What a minibinder needs against the DNA methyltransferase M.Sbo13I

An arginine on a loop of the target sets the tone of this site: it is a positive charge beside greasy and aromatic neighbours, so a binder has to offer both charge and bulk. The target is the DNA methyltransferase M.Sbo13I from Bacteroidales, possibly one domain of it, and the binder is an 88-residue helical minibinder. Every structure and every verdict on binding here is computed, not measured.

Target sequence: MDLGQSKITTSKVSTFDLSNKKFIIKSVSDDQTEILMNILRLYVHKDTFDCDLTFSKGVFYQHISMPKLKFDKYPLKKDVLPLEKVEDIKDASLHSIVIDLPFIVKDYKSAQTSMIAQRFNYFSSVKELYETNTSMISLAFRKLHKNGFLIMKTMDFVFGSSQHWVGNFVQNTANEIGFVLYDTFILVSRTKILTTKGEKQHFARKYHSYFFVFRKGKKHK
Starting binder sequence: GAYEELKELLEKLAKEHDGYVKDLAESQLEILESGDLKELKDYAEFAKDSLEQYILITQDPKELKAYKKAYKAMKKAYKLVKKIIKNQ

The arginine is R205, and in the starting model E52 on binder helix 3 forms a salt bridge with it. Helix 3 supplies most of the interface, with helix 2 reaching target residues I116 and R119 and helix 4 reaching I193 and T195. Each step below mutates the baseline, meaning the best design so far, and a variant replaces the baseline only if it is predicted to bind better.

Step 1 is K38E/D49E/Y54R/D60N. K38E/D49E/Y54R/D60N on the target: probable impairment, so the baseline stays. The first three positions are on helix 3 and D60 is in the loop after it. In the baseline, Y54 lies against target I104, D60 hydrogen bonds to target Q62, D49 has only slight contact with F159 and G160, and K38 has none that lasts. The variant gives no reliable pose, so its new contacts can't be read. Trading Y54's ring for a charged chain beside I104 may be part of the cost, but the four mutations can't be separated.

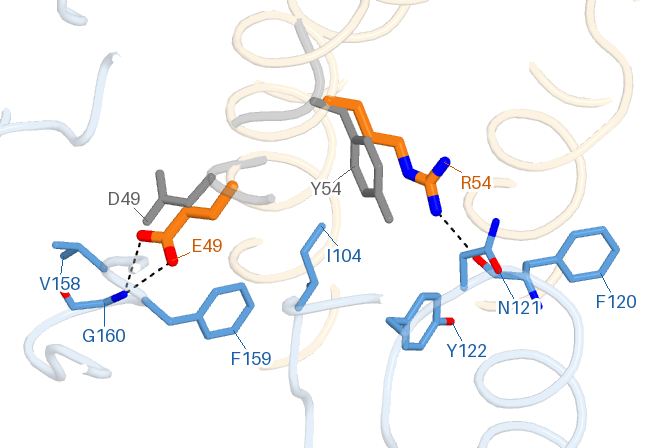
Close-up of D49E and Y54R, with the old side chains gray, the new ones orange and target residues including I104, Y122 and F159 blue. Only one of the repeated predictions is pictured each time, with dashes for its possible hydrogen bonds; a bond that most other predictions lack is treated as absent in the text.

Step 2 is D23E/E30H/D60G. The D23E/E30H/D60G variant of this binder is predicted to be no different from the baseline in binding, and the baseline stays. On helix 2, D23 only grazes target F120 and N121, while E23 hydrogen bonds to N121. E30 touches I116 and forms a salt bridge with R119; H30 keeps I116, adds Q112 and loses the salt bridge. G60 gives up the bond to Q62, and the unmutated Q59 loses its bonds to the backbone of D30 and Q32. The new contacts perhaps offset part of what is lost, though the contacts alone don't show an even balance.

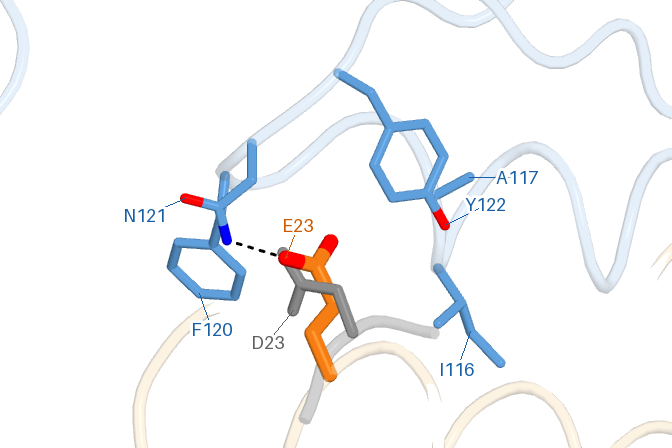
Close-up of D23E, with target residues including I116, F120, N121 and Y122.

Step 3 is E52P/Q53L. It is through E52P/Q53L that the binder is modified, and its predicted affinity for the target falls by a large margin; the baseline stays. Both positions are on helix 3. E52 contacts target I193 and holds R205 by a salt bridge, and Q53 sits against F157. With the mutations, the model can't place the binder with confidence. Proline fits poorly inside a helix and carries no charge for R205, which probably accounts for much of the loss, though Q53L is there too.

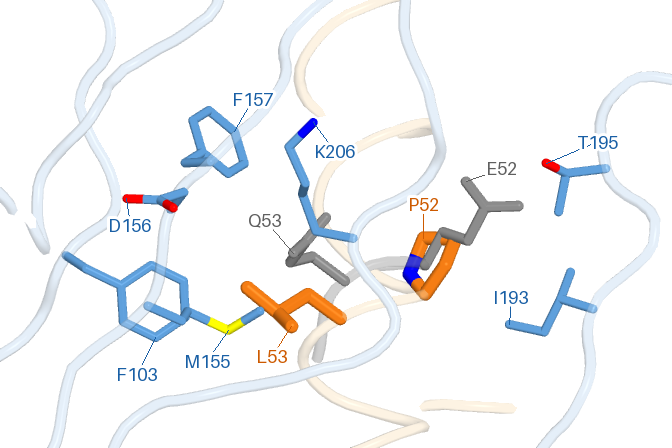
Close-up of Q53L and E52P, the variant laid onto the earlier design's pose, with target residues including F103, M155, F157 and I193.

Step 4 is E39K/Q59D. The E39K/Q59D change is predicted to be neutral for binding, and the baseline stays. E39 on helix 3 touches target T113, and K39 has no lasting contact. Q59, in the loop, hydrogen bonds to the backbone of D30 and Q32, whereas D59 only brushes Q32 and target V59. The binder also shifts: Y20 gains contact with V105 and a bond to its backbone, and D23 reaches K106, while Y43 leaves Y108 and both F46 and S50 leave I104. Gains and losses of this kind may roughly cancel.

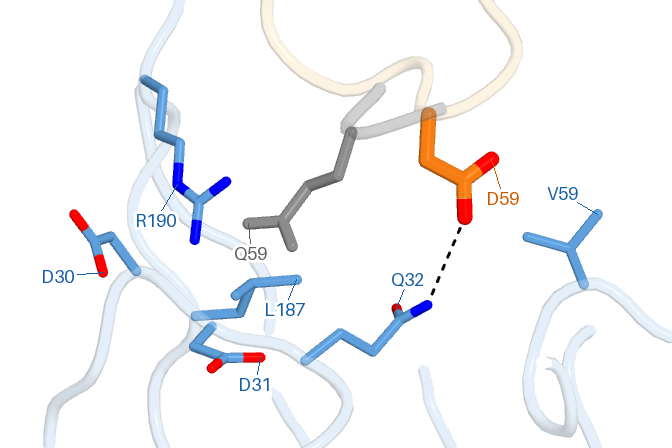
Close-up of Q59D, with target residues including D30, Q32, V59 and R190.

Step 5 is D42W/L56T. D42W/L56T on the target: probable impairment, and the baseline stays. Both are on helix 3. D42 has passing contact with target K106, K109 and F159. L56 lies against S189, I193 and Y207, and its backbone hydrogen bonds to S189. No dependable pose comes back for the variant. Threonine is smaller and more polar than leucine, so it may fill the space by I193 and Y207 less well; D42W could also contribute.

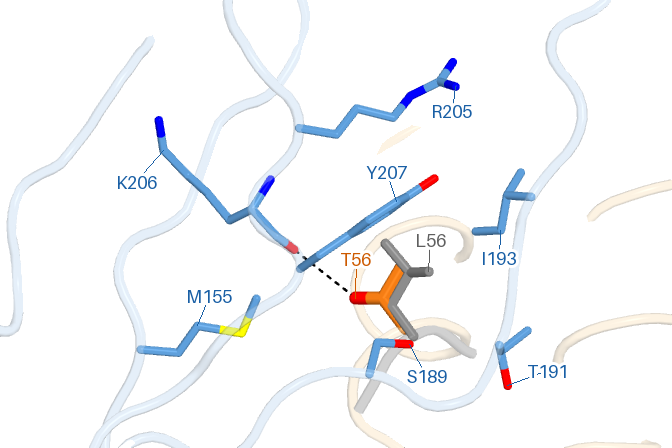
Close-up of L56T, with target residues including S189, I193, R205 and Y207.

Step 6 is S27R/E30R/S50A/Y71Q. The S27R/E30R/S50A/Y71Q variant of this binder is predicted to be a far weaker binder than the baseline, which stays. On helix 2, S27 skims target I116 and F120, and E30 touches I116 and pairs with R119. S50 on helix 3 meets I104, and Y71 on helix 4 meets I193 and T195. The variant's pose is too uncertain to interpret. Arginine at position 30 would set a positive charge near R119 where there was an attraction, a likely cost among four mixed changes.

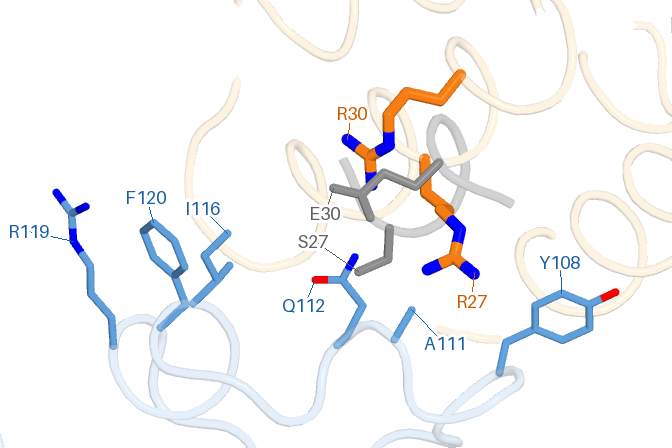
Close-up of S27R and E30R, with target residues including Q112, I116, R119 and F120.

Step 7 is E26R/Q53K. It is through E26R/Q53K that the binder is modified, and its predicted affinity for the target falls; the baseline stays. E26 on helix 2 has no lasting contact, while Q53 on helix 3 rests against target F157. Again the variant yields no trustworthy pose. A charged lysine may sit less comfortably than glutamine against F157, but E26R can't be ruled out.

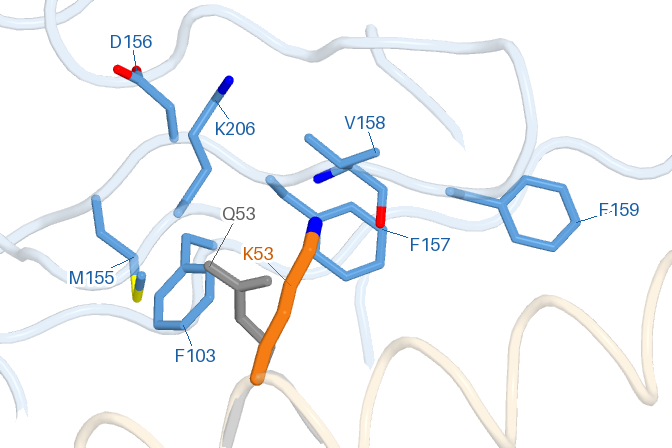
Close-up of Q53K, the variant laid onto the earlier design's pose, with target residues including F103, M155, F157 and F159.

Step 8 is D36E/D42S. The D36E/D42S change is predicted to be neutral for binding, and the baseline stays. Position 36, in the loop before helix 3, has no lasting contact with either residue. On helix 3, D42's light touch on target K106, K109 and F159 becomes a hydrogen bond from S42 to K106, and Y54 gains a bond to the backbone of N121. D36E keeps its charge away from any steady contact, which fits a small effect; why the new bonds bring no gain is not clear.

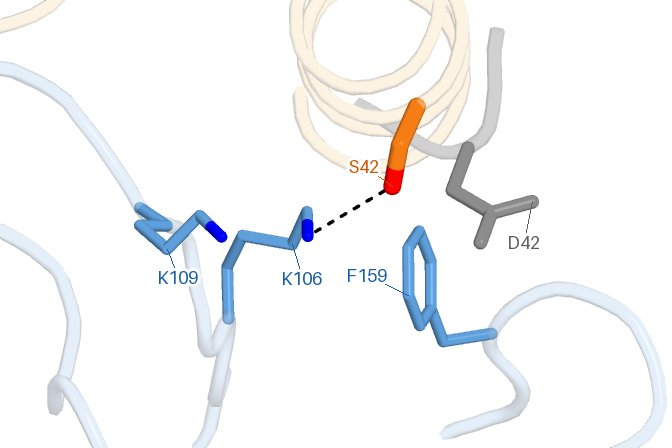
Close-up of D42S, with target residues K106, K109 and F159.

Step 9 is Q28Y/I57Q/L64Q. Q28Y/I57Q/L64Q on the target: probable improvement, and this variant becomes the baseline. Position 28 on helix 2 has no lasting contact before or after. On helix 3, I57 touches target F103 and M155; Q57 keeps both and adds hydrogen bonds to the backbone of K206 and H208. On helix 4, L64 scarcely reaches T191, while Q64 hydrogen bonds to it. The binder shifts too, so that Y20 engages V105 and D23 bonds to Y122, while Y43 loses K106 and Y108 and F46 loses I104. Glutamine can meet polar groups that isoleucine and leucine can't, which may explain the gain, though the shift may share in it.

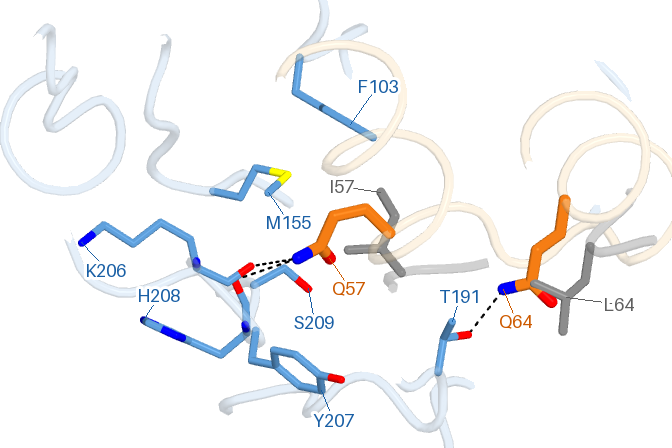
Close-up of I57Q and L64Q, with target residues including F103, M155, T191 and H208.

Step 10 is D23W/D42I/E45L/D49F. The D23W/D42I/E45L/D49F variant of this binder is predicted to be a weaker binder than the baseline, which stays. D23 on helix 2 contacts target K106 and Y122, with a salt bridge to the first and a hydrogen bond to the second; W23 moves to R119 and F120. On helix 3, I42 gains K106 and firmer contact with Y108. E45 gives up G160 and a bond to H202, and L45 only grazes F159. D49 touches F159 and bonds to the backbone of G160, though close to the like charge of E199; F49 meets I104, F157 and F159. In the shifted pose F46 gains I104 and Y122 and Q53 gains I104, but Y20 loses I104 and V105. The added greasy contact perhaps doesn't repay the lost charge pairing and hydrogen bonds.

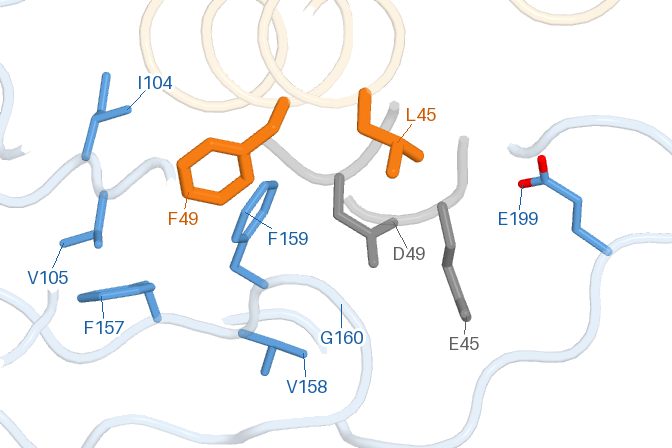
Close-up of D49F and E45L, with target residues including I104, F157, F159 and E199.

Step 11 is S27K/Q59K. It is through S27K/Q59K that the binder is modified, and its predicted affinity for the target falls; the baseline stays. On helix 2, S27 grazes target K106, while K27 forms a salt bridge with D107. In the loop, Q59 rests on Q32, while K59 lies against V59 and F60 and pairs with D100. D49 also gains a salt bridge with R205. Against this, Y54 loses F103, and the backbone of L56 loses its bond to S189. With three new salt bridges, the contacts don't readily explain the decline.

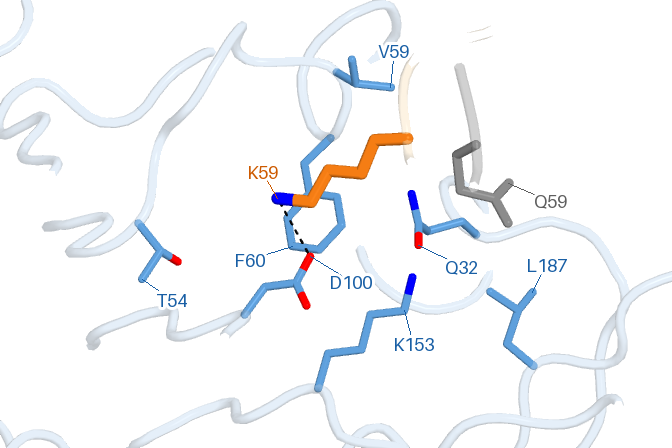
Close-up of Q59K, with target residues including Q32, V59, F60 and D100.

Step 12 is S27R/K48G/L56F. The S27R/K48G/L56F change is predicted to hurt binding, and the baseline stays. R27 on helix 2 loses even the faint touch on target K106. On helix 3, K48 pairs with E199, and G48 has nothing to offer there. F56 keeps L56's neighbours T191, I193 and Y207 and the backbone bond to S189. Away from the mutations, E63 loses a salt bridge with target K57. The loss of K48's positive charge opposite E199 is a plausible reason, though not an isolated one.

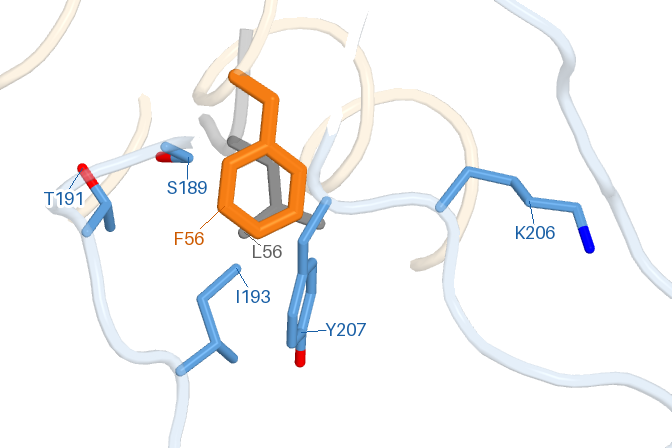
Close-up of L56F, with target residues including S189, T191, I193 and Y207.

Step 13 is S27F/E39L/D49Y/Q53M. S27F/E39L/D49Y/Q53M on the target: probable improvement, and a large one, so this variant becomes the baseline. On helix 2, F27 lies against target R119 and F120, where S27 only grazed K106. On helix 3, E39 trades a salt bridge with K109 for L39's contact with T113 and I116. Y49 touches V105 and hydrogen bonds to E199, where D49 had placed a like charge. M53 meets F103, where Q53 met F157. The binder shifts, bringing Y20 and L24 onto F120 and D42 into a salt bridge with K106, while Y20 leaves I104 and V105. Larger, greasier side chains around F120 and I116 probably help, but the four arrive together.

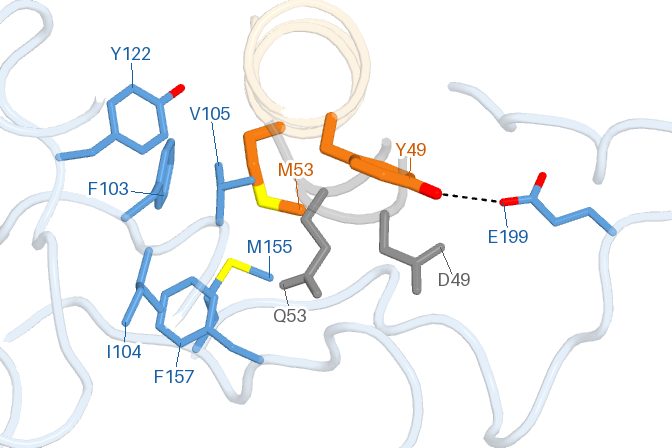
Close-up of Q53M and D49Y, with target residues including F103, V105, F157 and E199.

Step 14 is L56Q/K68E. The L56Q/K68E variant of this binder is predicted to be a weaker binder than the baseline, which stays. On helix 3, Q56 keeps the backbone bond to target S189 and contact with Y207, gains M155 and a bond to the backbone of H208, and loses I193. On helix 4, K68 hydrogen bonds to T191, and E68 hardly meets it. I55 gains T191, while the backbone of S50 loses its bond to Y122. Losing the K68 bond may matter, but L56Q is not separable from it.

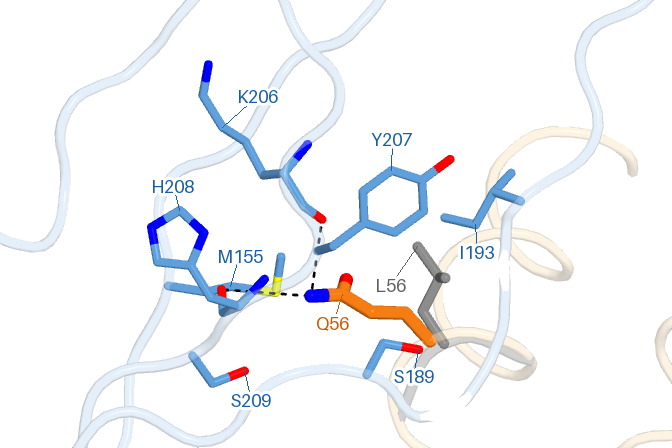
Close-up of L56Q, with target residues including M155, S189, I193 and H208.

Step 15 is Y54E/L56I. It is through Y54E/L56I that the binder is modified, and its predicted affinity for the target rises; this variant becomes the baseline. Both are on helix 3. By now Y54 lies against target Y122, not I104, and E54 hydrogen bonds to Y122 instead. I56 keeps the backbone bond to S189 and contact with Y207 but gives up S189's side and I193. On helix 4, K68 and K75 gain bonds to the backbone of K192 and L194. Q59 loses bonds to D30 and R190, and Q64 loses contact with T191. Glutamate's new polar partner may help, as may the helix 4 bonds.

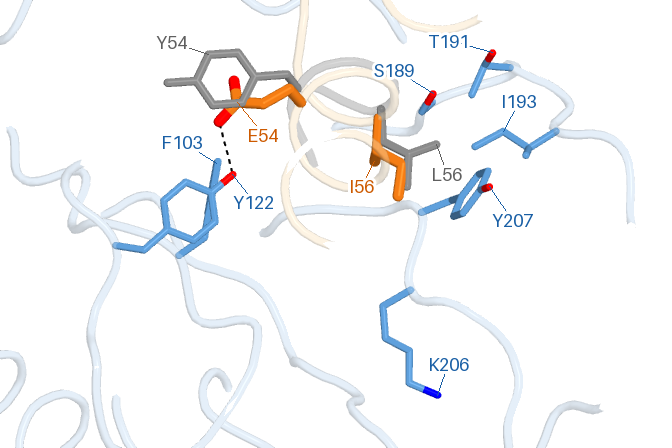
Close-up of L56I and Y54E, with target residues including Y122, S189, I193 and Y207.

Step 16 is F27S/L39E/Y49D/I56L, which restores the starting residue at four positions. The F27S/L39E/Y49D/I56L change is predicted to hurt binding badly, and the baseline stays. S27 loses target R119 and F120 and only skims Q112 and I116. E39 swaps T113 and I116 contact for hydrogen bonds to S110 and T113, and D49 has no lasting contact where Y49 met V105. L56 regains S189 and I193, so its contacts don't account for the drop. D23 pairs with R119, E30 bonds to Q112 and D42 meets Y108, but D42 loses K106 and T113, and D36 loses Q112. The likeliest cause is the loss of greasy and aromatic bulk at 27, 39 and 49, taken as a group.

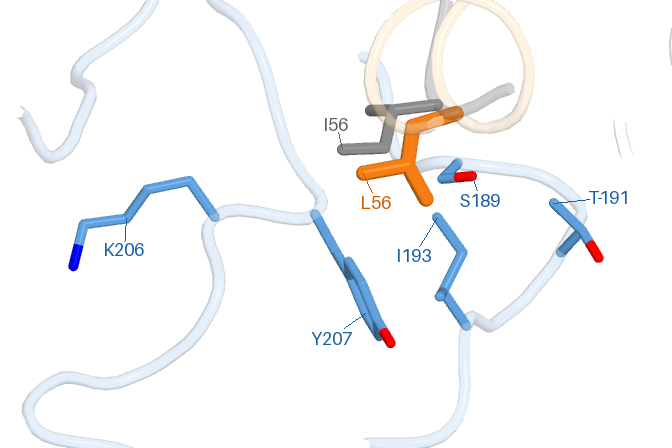
Close-up of I56L, with target residues including S189, T191, I193 and Y207.

Step 17 is L24R/E52D. L24R/E52D on the target: probable impairment, and a large one, so the baseline stays. L24 on helix 2 rests on target F120, and E52 on helix 3 pairs with R205. The model finds no settled pose for the variant. Arginine would put a charge in place of a greasy contact on F120, close to the like-charged R119, and this may weigh heavily; E52D's shorter side chain may add to it.

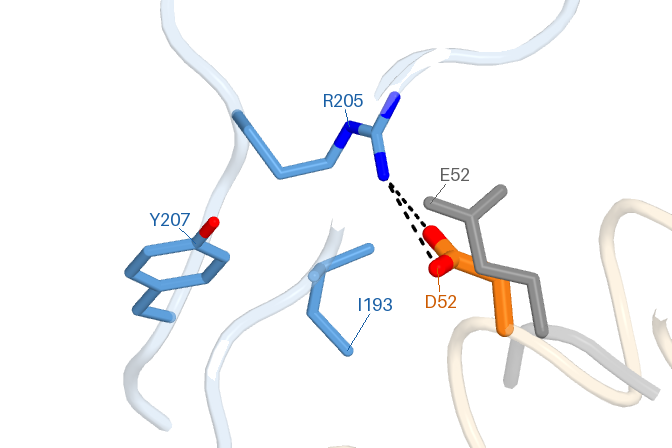
Close-up of E52D, with target residues I193, R205 and Y207.

The best design is therefore the one from step 15, predicted to bind far better than the starting binder.

Final binder sequence: GAYEELKELLEKLAKEHDGYVKDLAEFYLEILESGDLKLLKDYAEFAKYSLEMEIIQTQDPKEQKAYKKAYKAMKKAYKLVKKIIKNQ

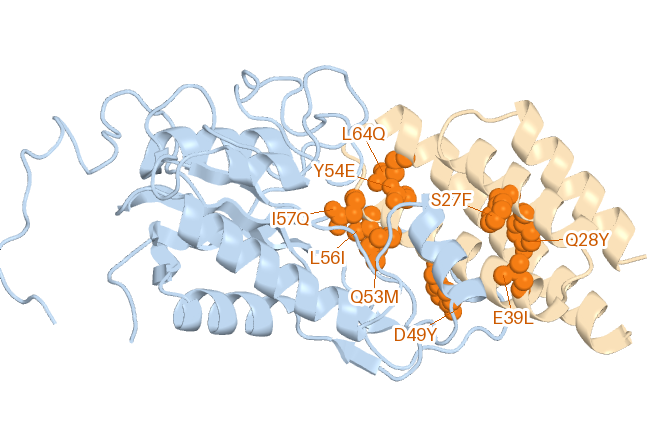
The whole final complex, target pale blue and binder pale orange, with the side chains that differ from the start shown as orange spheres.

What the predictions favor is a greasy core ringed by well-placed charges and hydrogen bonds. Because every step changes several residues, each lesson is a leaning, not a proof.

On helix 2, Y20, L24 and F27 cover target F120, and this patch seems to want aromatic or greasy side chains. Arginine at 24, 27 or 30 and lysine at 27 appear only in weaker variants, and R119 nearby gives a reason to be wary of positive charge.

On helix 3, L39 and F46 reach I116, Y49 meets V105, and M53 spans F103, M155 and F157. Bulk suits these positions, but bulk alone is no guarantee, since F49 and L53 both occur in weaker variants. Position 56, beside Y207, favors leucine or isoleucine; threonine, glutamine and phenylalanine all come with losses there.

Charge belongs where it has a partner. E52 answers R205, and both steps that replace it fare far worse. D42 and E45 pair with K106, although serine at 42 appears tolerable in the early pose. E54 bonds to Y122, Q57 bonds to K153 and S209, and on helix 4, K68 and K75 bond to the 191–196 stretch while Y71 rests on I193.

The things to avoid are proline within helix 3, positive charge near R119, and trading away a paired charge for grease without a clear gain in contact.